Student: The target is a cyclophilin-like domain-containing protein: MNEYLWEEYILEIYGVGSLIIGFNRAEAFSLLNEIERLEYIDTYIIRRGDYVEIPLKIKKGGIGRPGVFERGDLLYNIPLNNLTIPLKKMEVAEASYSLVGKVIEGIEYLDRLGRVTKAVLKKRIK

The starting binder is a nanobody: DVQLQASGGGSVQAGGSLRLSCVASQNIDDRYLMGWYRQVPGSQRERVALIFLGGVFYAGSVEGRFTISRDNAKNSIYLQMNNLKPEDSAVYYCRAQLSGVYWGQGTQVTVSS

The two are predicted to dock like this:
């Protein structure tokens, strides 16, 4: 089994709380390089019913696949250049998403968000 | 629901090795984030190692000494712990995550100096 580094990040949600997010570096190489270069990304969490979108200011990349994704999976939406987190199991016929990680803690904070909430994505210290 | 059974703990002298095993009650495939946590009485449970889609994470205190591995055919994960130190003494818990999170009962590791 190939061993790749797993990177922990924090998504701070203004007025709500924080998620601990793990990125699989092998799947998210270009994303992580850009996030590390910027040190943090001011962004938003956009509620789309049973999933949320988190816009990025990063180069697009990766190979998408159709599939069944679980609540708390961390997806990169290649056409739209955002992170997507399902809040319920999600079946996707199009090859638009790459599975790049997982929400390790705090997923429940996303269940009660309004339509748009300010957030900051940054590398977790320690 | 996934039931997890951890084993392989015990007492060992500092510098020694142990191998923990965790077997799941049902098929765990690559969609599951699997891992090991540990807890010393009076402290919060801390992440030790995680494995997901072939990627691994290690706490800084164990990096280079511990190795997590996964055998989906045996519905198992393992933690090879080398060069053990007294501060590694704790109850070790395995954890499985798909949409929900499931914990094993834990196995005691005691490292004497």
């Amino acid at each position: 089994m190939n061993e790749y580094l797993w990177e922990e990040y924090i998504l701070e949600i203004y007025g709500v709380g924080s998620l601990i997010i793990g990125f699989n570096r092998a799947e998210a190489f270009s994303l992580l390089n850009e996030i590390e270069r910027l040190e943090y990304i001011d962004t938003y969490i956009i509620r789309r019913g049973d999933y949320v979108e988190i816009p990025l200011k990063i180069k697009k990349g990766g190979i998408g696949r159709p599939g069944v994704f679980e609540r708390g999976d961390l997806l990169y939406n290649i056409p739209l250049n955002n992170l997507t987190i399902p809040l319920k199991k999600m079946e996707v016929a199009e090859a638009s998403y790459s599975l790049v990680g997982k929400v390790i803690e705090g997923i429940e904070y996303l269940d009660r968000l309004g339509r748009v909430t300010k957030a900051v994505l940054k590398k977790r210290i320690k | 629901d996934v039931q997890l059974q951890a084993s392989g703990g015990g007492s060992v002298q500092a510098g020694g090795s142990l191998r923990l095993s965790c077997v799941a009650s049902q098929n765990i495939d690559d969609r599951y984030l699997m891992g090991w946590y540990r807890q010393v009485p009076g402290s919060q449970r801390e992440r030790v190692a995680l494995i997901f889609l072939g990627g691994v994470f290690y706490a800084g205190s164990v990096e280079g000494r511990f190795t997590i591995s996964r055998d989906n055919a045996k519905n198992s994960i393992y933690l090879q712990m080398n060069n053990l130190k007294p501060e590694d003494s704790a109850v070790y818990y395995c954890r499985a995550q798909l949409s929900g999170v499931y914990w094993g009962q834990g196995t005691q590791v005691t490292v004497s100096s």

Where do they meet?

Tutor: Mostly on the target's strands, around W6, N24 and L99 through E105, with loop residues such as Y4 and E70 alongside. Numbering runs sequentially along each chain, not by an antibody scheme. All structures and outcomes here are computed rather than measured.

Student: The binder's CDR3 residue S99 hydrogen-bonds to target E70 and the R71 backbone. Does S99P improve on the starting design?

Tutor: No, predicted binding declines sharply, and no reliable bound arrangement emerges. Proline may force an unsuitable shape on the loop.

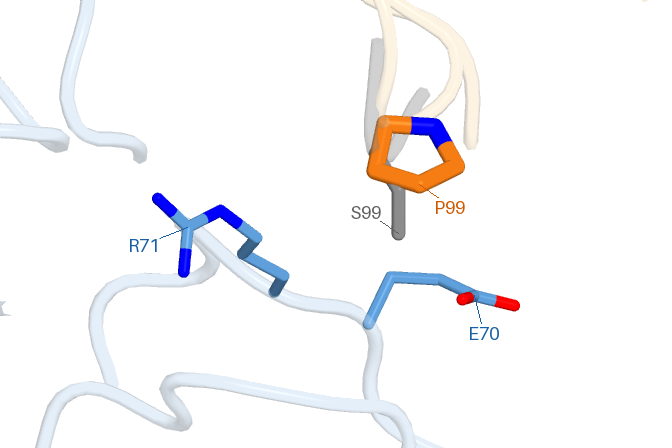
S99P beside target E70 and R71, with the old side chain gray, the new one orange and target residues blue. These views use one predicted model apiece and draw its polar contacts as dashes; the text counts only contacts that most of the models share.

Student: In CDR2, F52 rests against target W6, L99, G101 and K102. How does F52W+S99G affect the bound state?

Tutor: It is predicted to be stabilised, making this candidate the incumbent, our best so far. W52 keeps those contacts and extends its packing to target N24 and V100, while G99 gives up serine's hydrogen bonds and binder R31 loses its salt bridge to target E70. The larger ring plausibly helps, but the substitutions arrive together.

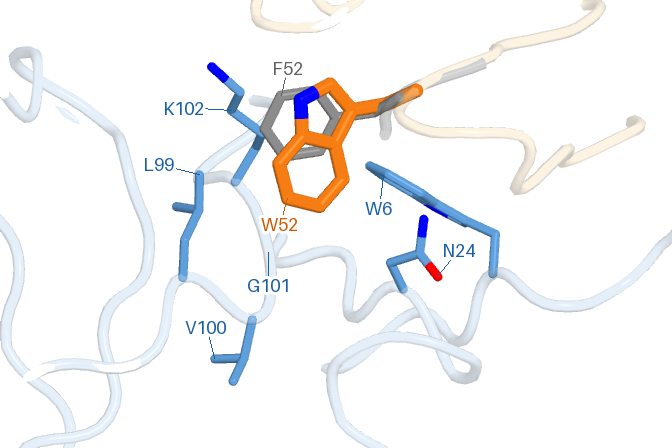
F52W among target W6, N24 and L99 through K102.

Student: CDR2's F57 contacts target W6, E8 and K126, while G99 skims E70 and R71. How does F57L+G99D change engagement?

Tutor: Modelled engagement weakens greatly. Leucine loses target K126, and binder W52 loses its backbone hydrogen bond to target N24. Reduced packing or an aspartate near acidic E70 could be responsible.

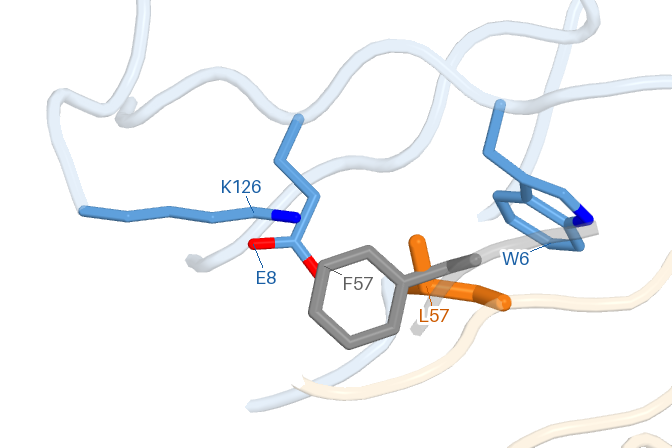
F57L beside target W6, E8 and K126.

Student: CDR1's R31 now has a backbone hydrogen bond to target K102. With G99 still near target E70, does R31H+G99I improve on the incumbent?

Tutor: No, predicted binding falls steeply, with no convincing complex. Branched isoleucine may crowd the loop, though histidine could share the blame.

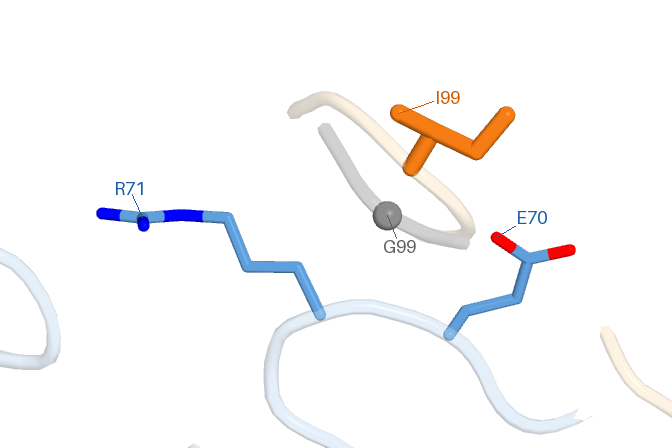
G99I beside target E70 and R71.

Student: In CDR2, G55 grazes target L5, W6 and N24, and Y58 leans on Y4. What does G55V+Y58G do to the bound state?

Tutor: The prediction is destabilisation. Valine packs against those three neighbours, but G58 trades the Y4 packing for a backbone hydrogen bond to target K126, and binder W52 loses its bond to N24. Valine may displace the loop, or the tyrosine ring may be missed.

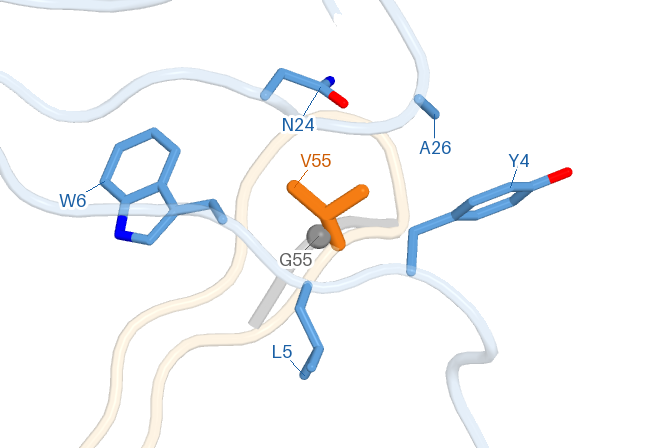
G55V near target L5, W6 and N24.

Student: Also in CDR2, L50 touches target W6 and I104, while V56 pairs backbones with E3. How does L50G+V56I alter engagement?

Tutor: It weakens computed engagement. I56 keeps the pairing, but G50 makes no lasting contact, and binder L33 loses target W6. Removing leucine probably leaves a hydrophobic gap.

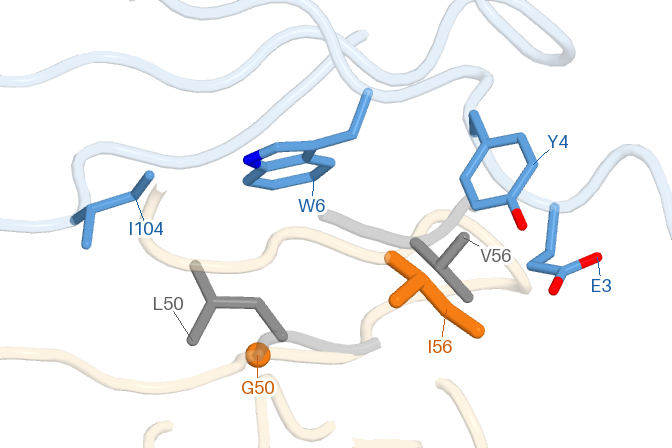
L50G+V56I with target E3, Y4, W6 and I104.

Student: Does V56I alone, at that contact with target E3, improve binding?

Tutor: No, predicted binding is on a par, so valine stays. Isoleucine only brushes target Y4 and W6 here. This points to L50G as the previous candidate's liability.

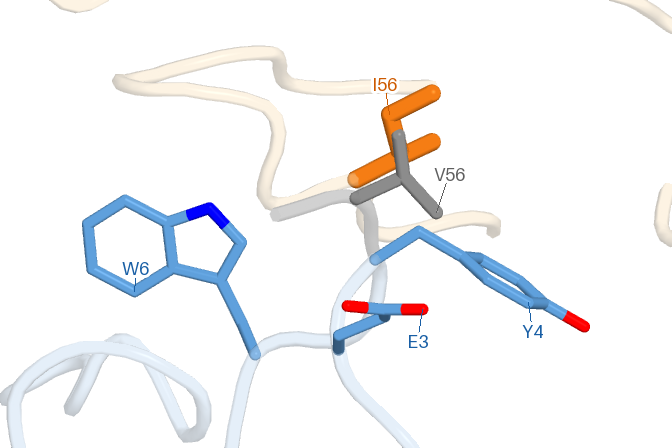
V56I near target E3, Y4 and W6.

Student: CDR2's G54 has no persistent target contact. How would you characterise the bound state with G54P?

Tutor: Essentially unaltered in the model, so the incumbent stands. Proline lightly meets target L5, N24 and A26, while binder L53 loses its backbone hydrogen bond to N24. Small gains and losses may cancel.

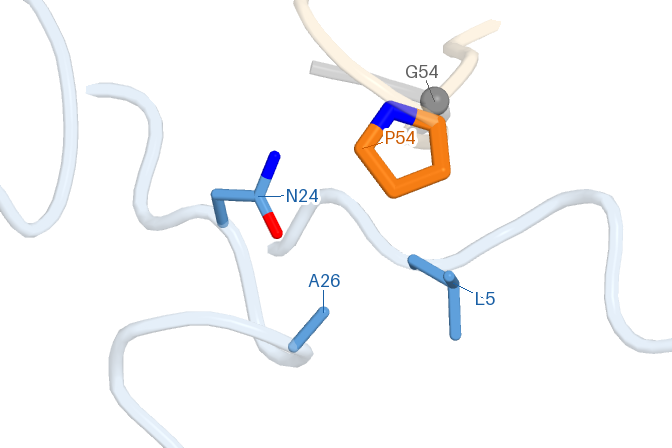
G54P near target L5, N24 and A26.

Student: Binder W52 spans the target patch between W6 and K102, and L53 touches E27 besides bonding to N24. What does W52F+L53S do to engagement?

Tutor: Predicted engagement weakens. Phenylalanine packs only against target W6, L99 and K102, and serine hardly reaches N24. That fits a preference for the broader ring, although the loss of leucine may also count.

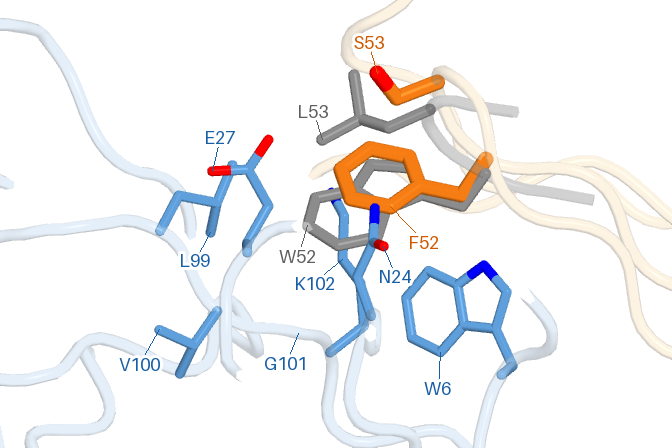
W52F+L53S with target W6, N24, E27 and L99 through K102.

Student: Binder G55 still only grazes target L5, W6 and N24. Does G55A bind better than the incumbent?

Tutor: Yes, predicted binding improves, and G55A is carried forward. Alanine settles against all three, although binder L53 loses target E27. A methyl group seems enough to fill a small hollow without crowding it.

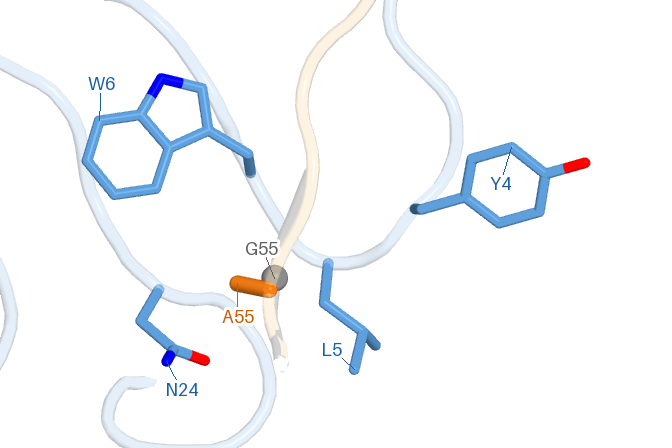
G55A beside target Y4, L5, W6 and N24.

Student: With A55 in that hollow and binder L50 against target W6 and I104, how does L50W+A55Y affect the bound state?

Tutor: It is strongly destabilised in the prediction, leaving no dependable placement for the nanobody. One or both aromatic rings probably exceed the available space.

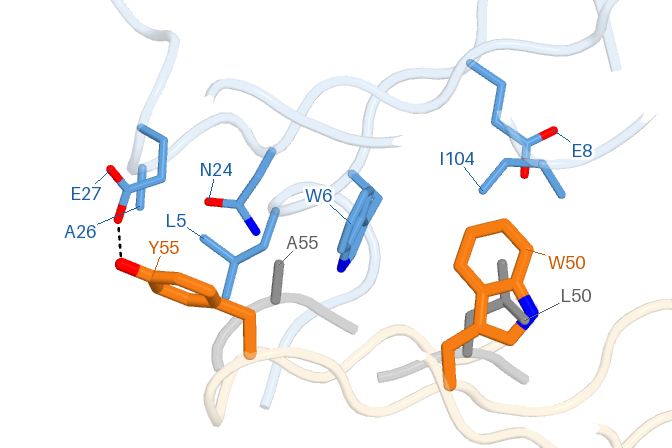
L50W+A55Y with target L5, W6, N24 and I104.

Student: Binder Y58 lies against target Y4, and CDR3's L98 against E70. How does Y58K+L98N change engagement?

Tutor: Computed engagement is about unchanged, so neither is kept. Lysine forms a salt bridge with target E3 and backbone hydrogen bonds to Y4 and K126, while asparagine only skims E70 and K102. New polar contacts may offset lost packing.

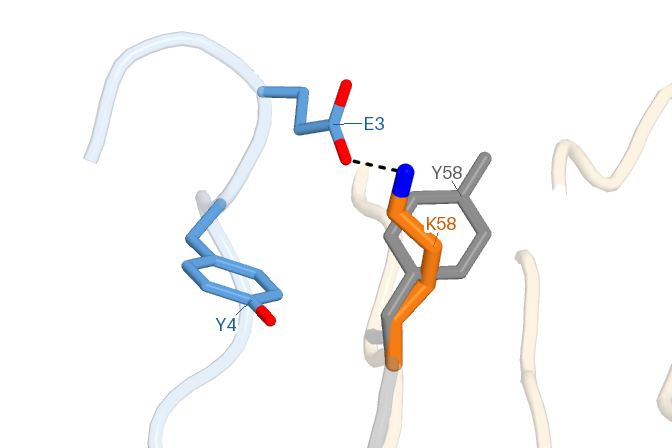
Y58K beside target E3 and Y4.

Student: In the incumbent, V56 now packs against target Y4 and pairs with its backbone. Does V56I improve binding in this setting?

Tutor: Yes, binding is predicted to improve, and this candidate becomes the incumbent. Isoleucine makes the same contacts, and binder F57 loses target K126, so the contacts don't explain the gain. The substitution is neutral beside G55, which suggests its value depends on how A55 positions the loop.

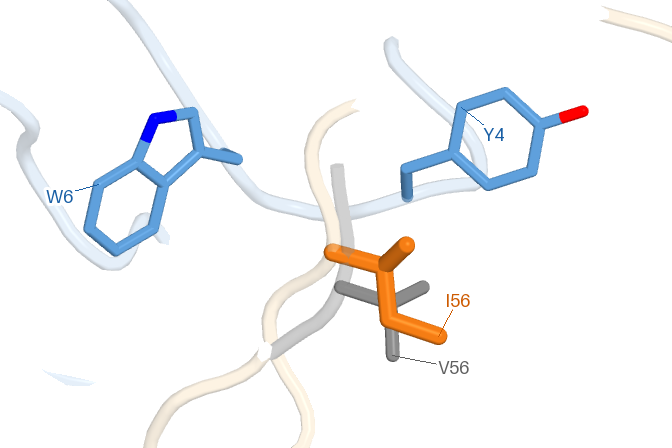
V56I beside target Y4 and W6.

Student: Binder A55 sits against target L5, W6 and N24, and L98 against E70. What is the impact of A55V+L98Y on the bound state?

Tutor: It is predicted to be severely destabilised, with no trustworthy complex to inspect. Both candidates carrying V55 lose ground, hinting that valine is too bulky, but each includes another substitution.

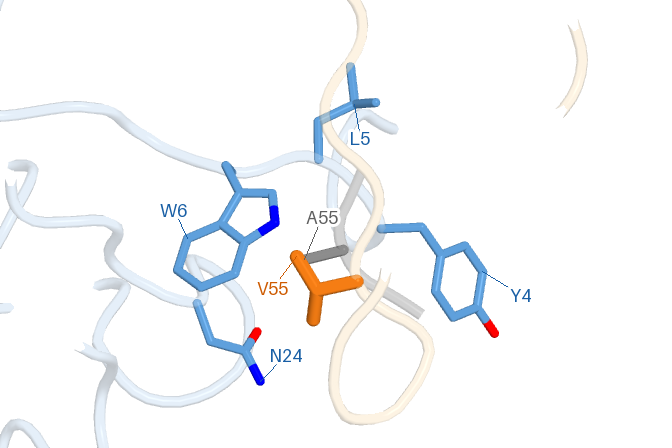
A55V near target Y4, L5, W6 and N24.

Student: A55 occupies that same spot, and binder F57 covers target W6 and E8. How does A55G+F57Q affect engagement?

Tutor: It greatly weakens modelled engagement. Glycine scarcely reaches target L5 and W6, and binder L53 loses its hydrogen bond to N24. Glutamine still contacts target W6 and E8 and adds Y4, but a polar amide may replace an aromatic face poorly, compounding the loss of the methyl group.

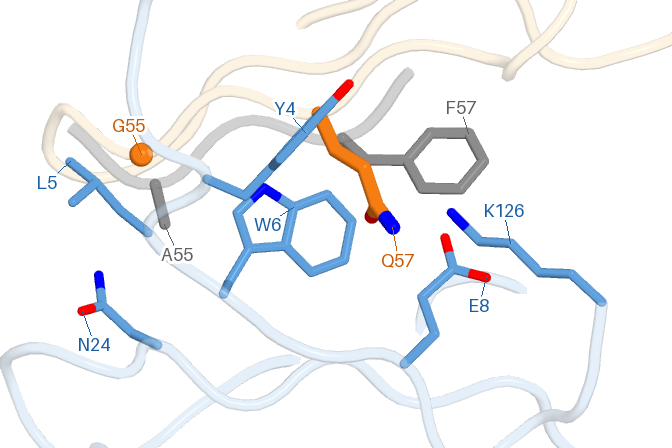
A55G+F57Q with target Y4, L5, W6, E8 and N24.

Student: CDR3's R95 hydrogen-bonds to the backbone of target I104. Does R95G improve on the incumbent?

Tutor: No, predicted binding drops sharply. Glycine has no sustained contact with the target. Arginine's long reach probably anchors this part of the interface, and glycine may also loosen CDR3.

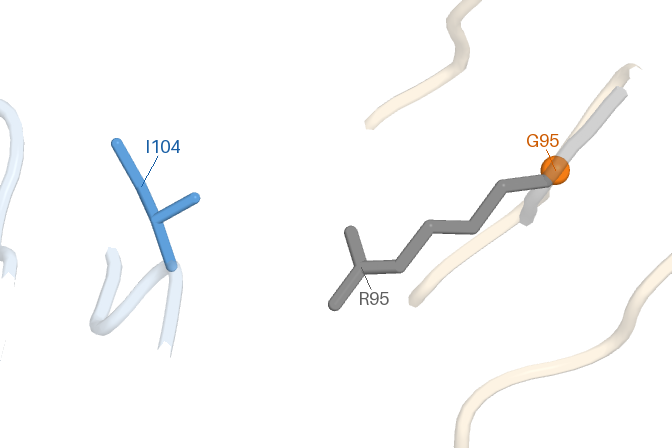
R95G beside target I104.

Student: Which design comes out best overall?

Tutor: The one carrying F52W+G55A+V56I+S99G, predicted to bind far better than the start, with a confidently modelled interface: DVQLQASGGGSVQAGGSLRLSCVASQNIDDRYLMGWYRQVPGSQRERVALIWLGAIFYAGSVEGRFTISRDNAKNSIYLQMNNLKPEDSAVYYCRAQLGGVYWGQGTQVTVSS

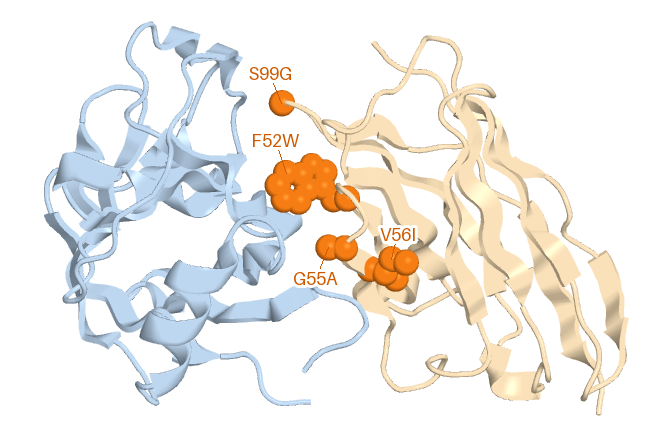
The final complex, with the target pale blue, the binder pale orange and side chains changed from the start as orange spheres.

Student: So what does this target want from a binder?

Tutor: The predictions favor a CDR2 fitted closely around target W6. That means a broad aromatic ring at binder position 52, a medium hydrophobic side chain at 50, a small alanine at 55 and phenylalanine at 57. Alongside A55, isoleucine is preferred to valine at 56, where the backbone pairs with target Y4.

Polar contacts surround that core. Binder R95 reaches the target's I104 backbone and is costly to remove, while the backbones of binder W52 and L53 bond to target N24. Framework R47 forms salt bridges with target E8 and E105, though no candidate tests it. Binder positions 58 and 98 tolerate at least one polar pair.

The predictions argue against proline at binder position 99, where glycine is accommodated, and against stripping 50 or 95 down to glycine. Less certainly, since these substitutions come in pairs, they disfavor anything bulkier than alanine at 55, tryptophan at 50, losing the ring at 57, and aspartate or isoleucine at 99.